Client: My target is the UPF0352 protein VF_1649 from Aliivibrio fischeri: MAITSKYSNKQIEQMLTEMVDVLDKHRAPADLSLMLVGNIATNVLNQEVPAEQRQIIAEKFAQALLSSLDKPKTH

My starting antibody Fv is: VH: QVQLQESGPGLVKPSQTLSLTCSFSGFYEGNPFNLWGWIRQPSGKGLEWLAHIFLKGATIYNPSLKSRLTISKDTSKNQVSLKITSVTAADTAVYFCARIEHLLAYIDSWGQGTLVTVSS VL: DIQMTQSTSSLSASVGDRVTITCRASQSINSILNWYQQKPGKAVKLLIYWASNLQSGVPSRFSGSGSGTDYTLTISSLQQEDFATYFCQQDANNPLTFGQGTKLEIK

Backbone model:
């Protein structure tokens, strides 16, 4: 039995675009944008992740964010 | 629909470098939280995690094997590759490519596996 | 490194039986514990994540429980297609580690 993706690329792209459009509509600068997305992430973690797993899952979220930043070039 | 397919040499001589490639499709290429990795299973033995790589190229290696492993990614070809240097009979195993849901801490997709035999 | 131990390497059972497979971690893993099913010639399949959450598309006869260091996979009424090898895996700490597996065989 083939393993399938949980969410389609089109669904993900559409939802991401709608979320970014809210920030663009209000011309949110970087500090406001980061405050808003940080609060949303915190609320999702507190509401949707059980307390027992929450710290570890939050750490994985942070690691993924840090690992996804554009890197300075190295030799 | 996510699909993962390993490609490997089948047979490698001792002391040489084992090279594996994983081709993947049906995933969101813009998702920075996906990890791609390699896991192996020697015959009749347990599974051993080898390495992960993030979309932007950050890598995580199993410390016990780190000096011999190199994982790399070619995003233009939707491929992840693994090299293992200085192979011995202990490196004979079925090698699996995997996609890891990093934010949920599980492996959501595995390839079918490819056998690599290290023999003289 | 966190060692994952499945004390039973193989089990014999009949269709319709209730089967329990156990897994123990060498230290607490905060229920970041997953169960996988492996059949020859097929891709490995995720069954349970976070100790007790059933993955989409997995039959409800599968369930998981446990916390801390001790975890259990249960199949409430064994079906012919359930004969496979089952292994646990933790992703609380690097490196990711797996149990040795429990092979479920037809009696």
């Amino acid at each position: 039995m083939a393993i399938t993706s949980k969410y389609s690329n089109k669904q993900i792209e559409q939802m991401l675009t709608e979320m970014v459009d809210v920030l663009d509509k209000h011309r949110a600068p970087a500090d406001l944008s980061l405050m808003l997305v940080g609060n949303i992430a915190t609320n999702v973690l507190n509401q949707e992740v059980p307390a027992e797993q929450r710290q570890i899952i939050a750490e994985k979220f942070a690691q993924a964010l840090l690992s996804s930043l554009d890197k300075p070039k190295t030799h | 629909q996510v699909q993962l397919q390993e490609s490997g040499p089948g047979l490698v001589k001792p002391s040489q470098t084992l090279s594996l490639t994983c081709s993947f499709s049906g995933f969101y290429e813009g998702n920075p939280f996906n990890l791609w990795g390699w896991i192996r299973q020697p015959s009749g033995k347990g599974l051993e995690w080898l390495a992960h790589i993030f979309l932007k190229g950050a890598t995580i290696y199993n410390p016990s094997l780190k000096s011999r492993l190199t994982i790399s990614k070619d995003t233009s070809k939707n491929q992840v590759s693994l090299k293992i240097t200085s192979v011995t009979a202990a490196d004979t195993a079925v090698y699996f490519c995997a996609r890891i849901e990093h934010l949920l801490a599980y492996i959501d997709s595995w390839g079918q596996g490819t056998l690599v035999t290290v023999s003289s | 490194d966190i060692q994952m131990t499945q004390s039973t390497s193989s089990l014999s059972a009949s269709v319709g039986d209730r089967v329990t497979i156990t897994c123990r971690a060498s230290q607490s893993i905060n229920s970041i514990l997953n169960w996988y099913q492996q059949k020859p010639g097929k891709a490995v399949k995720l069954l349970i994540y976070w100790a007790s959450n059933l993955q989409s598309g997995v039959p409800s006869r599968f369930s998981g429980s446990g916390s801390g260091t001790d975890y259990t996979l249960t199949i409430s009424s064994l079906q012919q297609e359930d004969f496979a090898t089952y292994f646990c895996q933790q992703d609380a700490n690097n490196p990711l580690t797996f149990g040795q597996g429990t092979k479920l065989e037809i009696k």

How does it sit?

Consultant: All structures and binding outcomes here are computed, not measured. With each chain numbered sequentially, VH Tyr28 lies against the target helix spanning Asn9 to Leu16, while other VH loop residues cover Lys60 to Asp70. VL rests around target Glu52 to Ile57, and VL Asp91 forms a salt bridge with target Lys60.

Client: What does aspartate in place of VL Asn30 do?

Consultant: Predicted binding is about the same, so the start remains the working design. Aspartate still touches target Ile56 but, lacking a side-chain donor, loses the hydrogen bond to the Glu52 backbone. That bond seems dispensable.

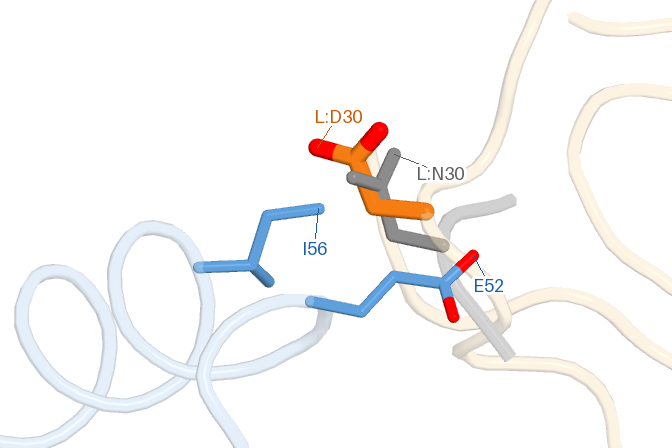
Aspartate (orange) replaces VL Asn30 (gray) beside target Glu52 and Ile56 (blue). Here and below, any dashes link polar atoms that lie close in one sampled model; the text goes by what most predictions agree on, which may be fewer bonds.

Client: What about asparagine in place of VH Tyr28, phenylalanine in place of VH Gly57 and valine in place of VL Trp50?

Consultant: Computed binding goes down sharply. Tyr28 and Trp50 both lay rings against the target, the latter around Gln53 and Ile57, whereas Gly57 has no lasting contact. The mutant cannot be placed reliably, so no single replacement can be blamed.

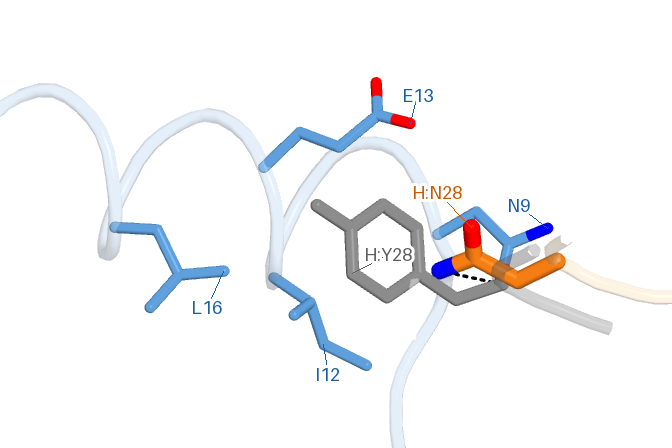
Asparagine replaces VH Tyr28, shown with target Asn9, Ile12, Glu13 and Leu16.

Client: And aspartate in place of VH Ala105, with arginine in place of VL Asn30?

Consultant: This is a far poorer predicted binder. The original residues meet target Lys60 and Glu52/Ile56 respectively. Both positions become larger and charged, but without a trustworthy pose the cause is unclear.

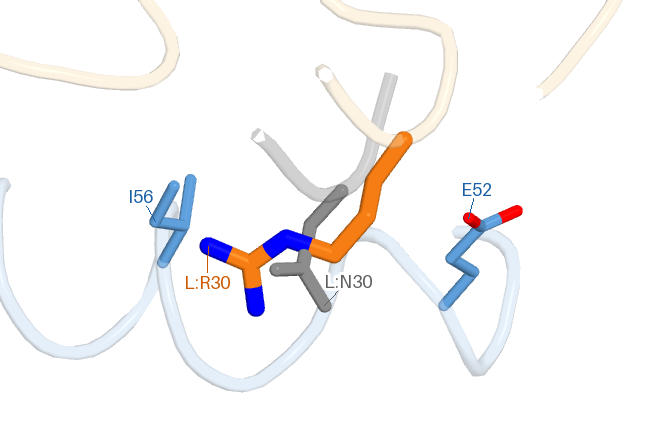
Arginine replaces VL Asn30, shown with target Glu52 and Ile56.

Client: Isoleucine in place of VH Pro32, with tyrosine in place of VL Asn30?

Consultant: Predicted binding is stronger, and this becomes the working design. In a shifted pose, isoleucine loses a backbone hydrogen bond to target Ser68 but touches both Ser68 and Ala64. Tyrosine lies against target Glu52 and Ile56, its backbone bonding to Gln53. Broader packing may explain the gain, though neither replacement is isolated.

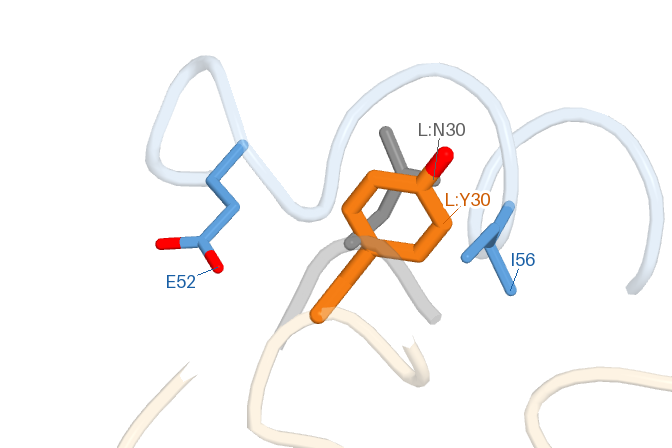
Tyrosine replaces VL Asn30 beside target Glu52 and Ile56.

Client: In VH, tyrosines in place of Gly26 and Asn31, and isoleucine in place of Phe33?

Consultant: Predicted binding is much weaker. The tyrosines reach target Asn9 and Ile12, but glycine's backbone bond to Asn9 disappears. Isoleucine keeps target Ala64 and loses Phe61, so lost aromatic packing may contribute.

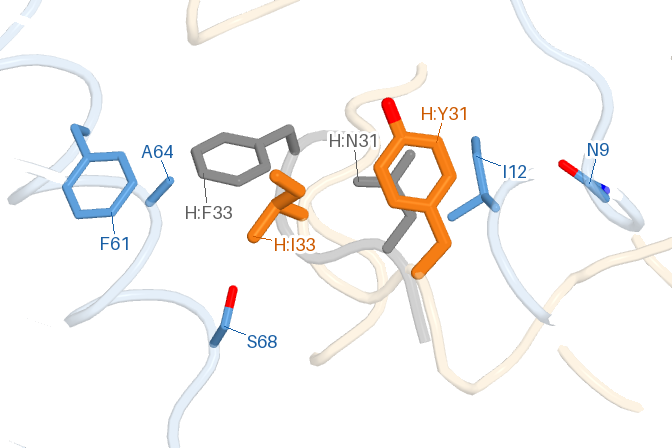
Isoleucine replaces VH Phe33 and tyrosine VH Asn31, near target Ile12, Phe61 and Ala64.

Client: Valine in place of VH Leu103, with glutamine in place of VL Tyr30?

Consultant: Computed binding hardly moves, and neither is kept. Valine retains only target Phe61, and glutamine only Ile56. New packing by VH Phe33 against target Leu65 and Ser68 may compensate.

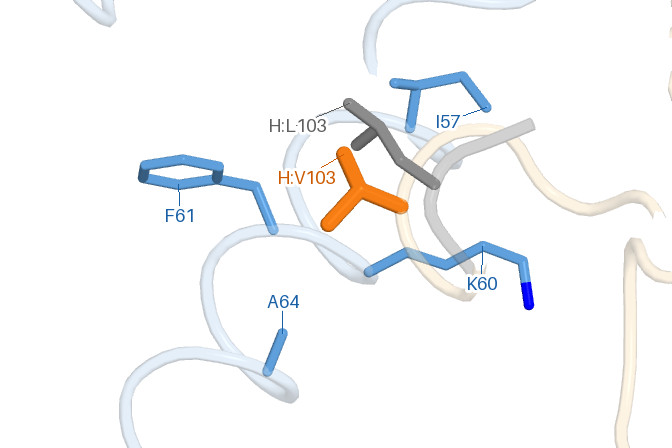
Valine replaces VH Leu103 near target Ile57, Lys60 and Phe61.

Client: Phenylalanine in place of VH Gly26, by itself?

Consultant: It is probably a poorer predicted binder. The backbone bond to target Asn9 gives way to a glancing contact, and VH Tyr28 loses target Asn9, Ile12 and Glu13. A bulky ring may rearrange this loop.

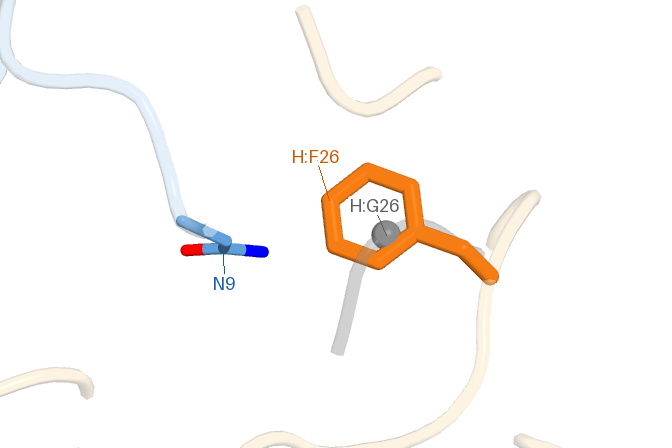
Phenylalanine replaces VH Gly26 near target Asn9, with the old binder overlaid on the new pose.

Client: Valine in place of VL Ala92?

Consultant: Computed binding goes up, and valine joins the working design. Alanine only grazes target Ile56, while valine's branched side chain packs against it, plausibly burying more of that hydrophobic surface.

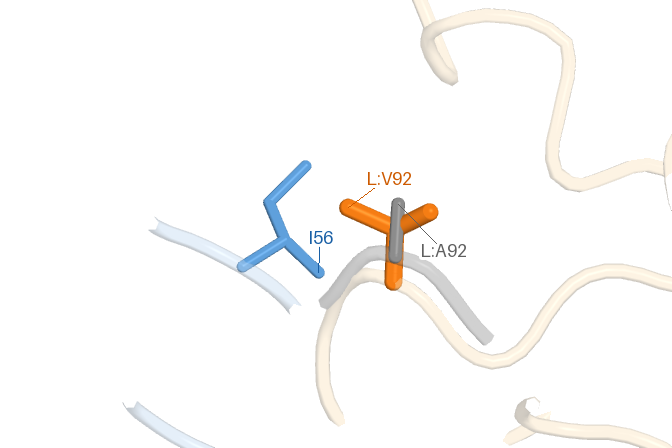
Valine replaces VL Ala92 beside target Ile56.

Client: In VH, leucines in place of Asn34 and Ile60, and aspartate in place of Trp36?

Consultant: The mutant is a slightly better predicted binder, so all three carry forward. The contacts don't explain it: positions 34 and 36 have no steady target partner before or after, and position 60 still just brushes target Gln63.

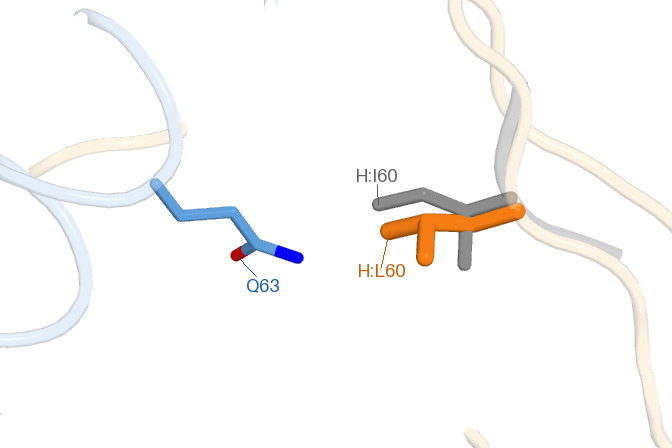
Leucine replaces VH Ile60 near target Gln63.

Client: Asparagine in place of VH Tyr106?

Consultant: Predicted binding is weaker. Tyrosine only skims target Lys6, and asparagine has no stable contact. However, the pose shifts and VH His102 loses its packing and hydrogen bond with target Lys60, suggesting that tyrosine supports the binding arrangement indirectly.

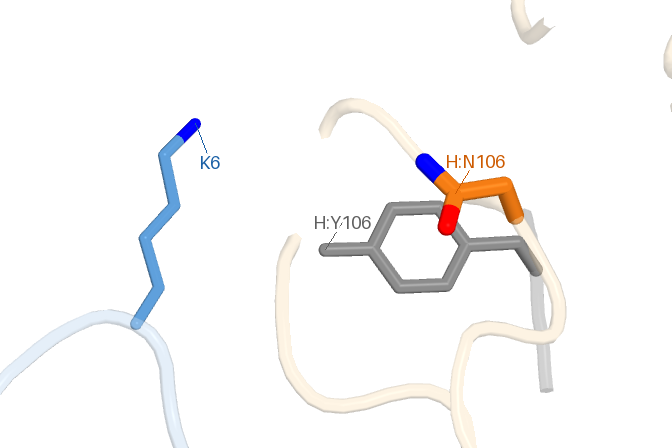
Asparagine replaces VH Tyr106, shown with target Lys6.

Client: What about that same replacement, plus aspartate in place of VH Leu34 and proline in place of VH Leu55?

Consultant: Computed binding is level with the working design, which stays. Aspartate gains a salt bridge to target Lys6, while positions 55 and 106 make no steady contact. The charge pair may offset losing tyrosine, though it isn't isolated.

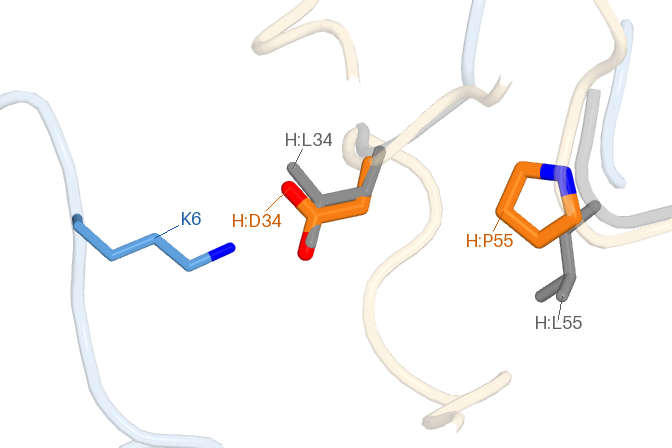
Aspartate replaces VH Leu34 and proline VH Leu55, shown with target Lys6.

Client: Serine in place of VH Glu29, asparagine in place of VH Leu60 and valine in place of VL Pro95?

Consultant: Predicted binding is essentially unchanged, so none is adopted. These positions are peripheral: serine gains a faint touch on target Asn9, asparagine loses one on Gln63, and valine, like proline, has no regular partner.

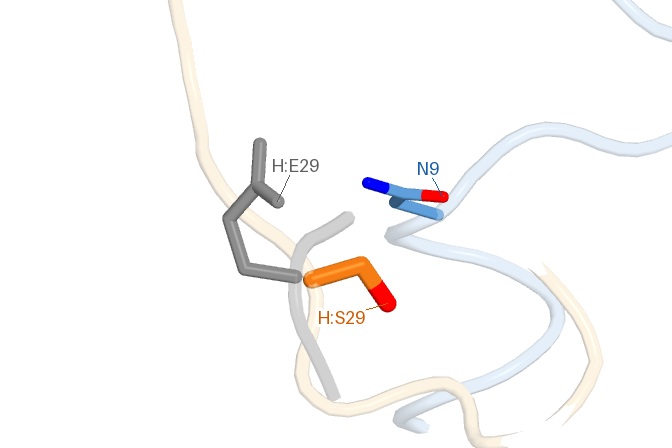
Serine replaces VH Glu29 near target Asn9.

Client: In VH, tyrosines in place of Phe54 and Leu103, and leucine in place of Ser109?

Consultant: Computed binding goes down. The pose moves, and position 103 leaves target Ile57, Lys60 and Phe61 for Lys6 and Tyr7. Position 54 loses target Gln63, and the new leucine grazes the target's N-terminus. Tyrosine may be too large for Leu103's site, but the effects can't be separated.

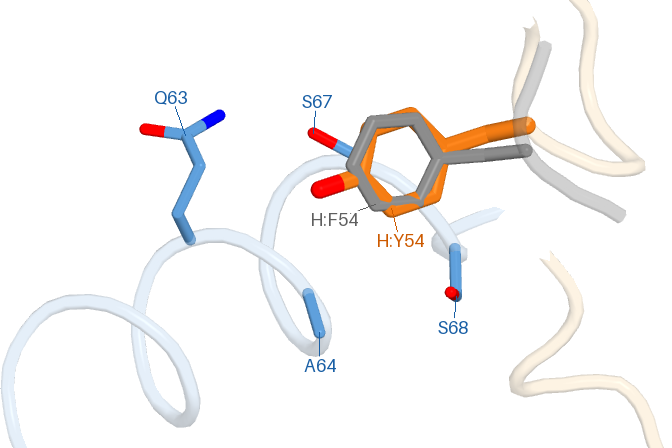
Tyrosine replaces VH Phe54 beside target Gln63, Ala64 and Ser67.

Client: Asparagine in place of VH Glu101?

Consultant: Predicted binding holds steady, and glutamate stays. Neither side chain engages the target consistently, so the charge appears unimportant here.

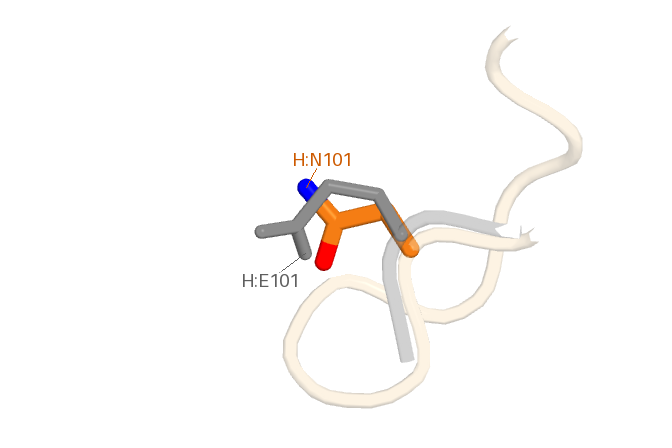
Asparagine replaces VH Glu101, with no target residue close enough to draw.

Client: Threonine in place of VL Pro95?

Consultant: It is a comparable predicted binder and isn't kept. Neither residue has a lasting target contact, which fits the earlier mutant carrying valine here.

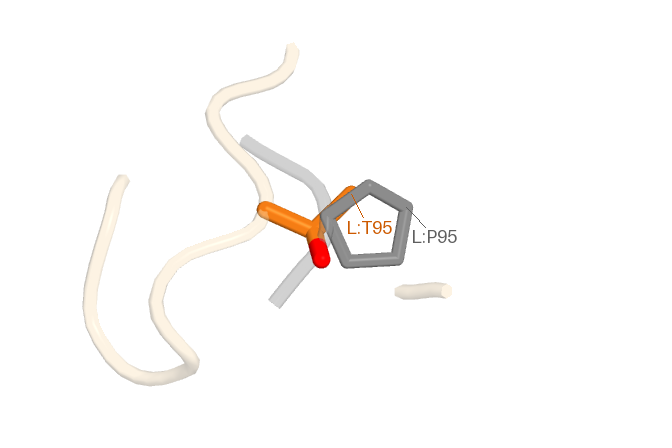
Threonine replaces VL Pro95, with no target residue near enough to show.

Client: Threonine in place of VH Phe54, with asparagine in place of VL Asp91?

Consultant: Predicted binding is far weaker. Threonine hydrogen-bonds to the backbone of target Ser67 but gives up the ring's packing on Gln63 and Ala64. Neutral asparagine keeps the backbone bond to target Lys60 but loses the salt bridge. Either loss, or both, could be responsible.

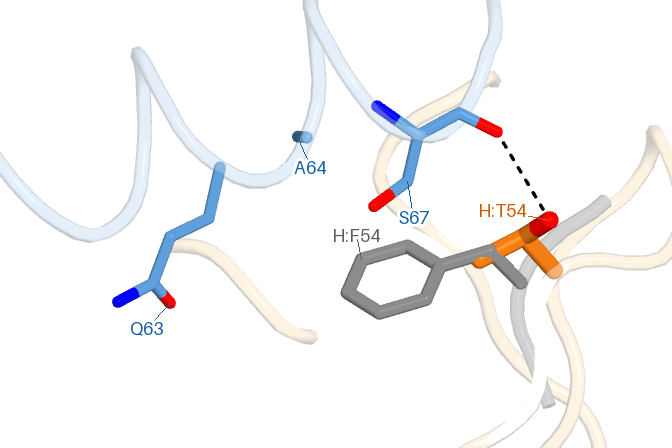
Threonine replaces VH Phe54 beside target Gln63, Ala64 and Ser67.

Client: Serine in place of VH Tyr28?

Consultant: Computed binding is about the same, and tyrosine stays. Serine gives up the packing on target Asn9, Ile12 and Glu13. New hydrogen bonds from VH Tyr106 and Asp108 to the target's N-terminal stretch may make up for it.

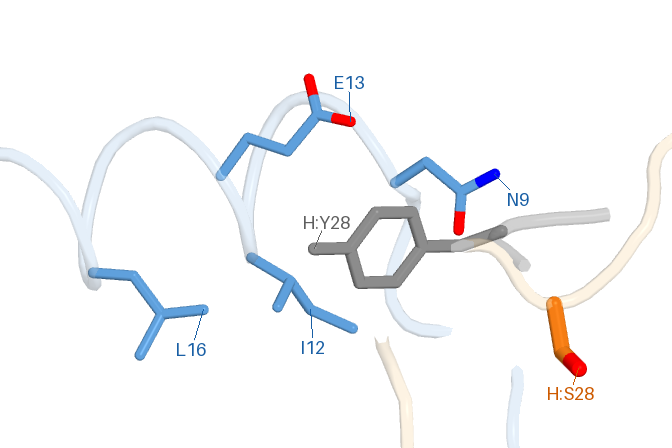
Serine replaces VH Tyr28, shown with target Asn9, Ile12, Glu13 and Leu16.

Client: Which design comes out best overall?

Consultant: The working design, with VH Ile32, Leu34, Asp36 and Leu60, and VL Tyr30 and Val92. It is a far better predicted binder than the start, with moderate confidence in its modelled interface. Its sequence is: VH: QVQLQESGPGLVKPSQTLSLTCSFSGFYEGNIFLLDGWIRQPSGKGLEWLAHIFLKGATLYNPSLKSRLTISKDTSKNQVSLKITSVTAADTAVYFCARIEHLLAYIDSWGQGTLVTVSS VL: DIQMTQSTSSLSASVGDRVTITCRASQSIYSILNWYQQKPGKAVKLLIYWASNLQSGVPSRFSGSGSGTDYTLTISSLQQEDFATYFCQQDVNNPLTFGQGTKLEIK

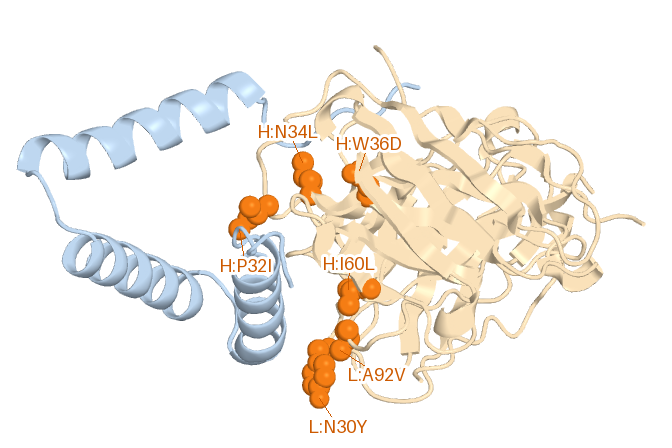
The final complex shows the target in pale blue, the binder in pale orange and the changed side chains as orange spheres.

Client: So what does this target want from a binder?

Consultant: The predictions favor hydrophobic coverage of its helical stretch from Glu52 to Ser68. The clearest case is VL Val92 against target Ile56, while VL Tyr30 and VH Ile32 help as a pair. The favored design also keeps aromatic VH Phe33 and Phe54 around target Ala64, and aliphatic VH Leu103 against target Ile57 and Phe61. On the polar side, acidic VL Asp91 and hydrogen-bonding VH His102 meet target Lys60, and basic VH Lys56 pairs with target Asp70, although His102 and Lys56 are never varied.

The predictions disfavor asparagine alone at VH 106 and probably a large ring at VH 26. Combined mutants also suggest caution about shrinking either phenylalanine, enlarging Leu103 or neutralizing Asp91. VH 28, VH 101 and VL 95 each tolerate a small polar side chain, so even a well-packed residue like Tyr28 need not be essential.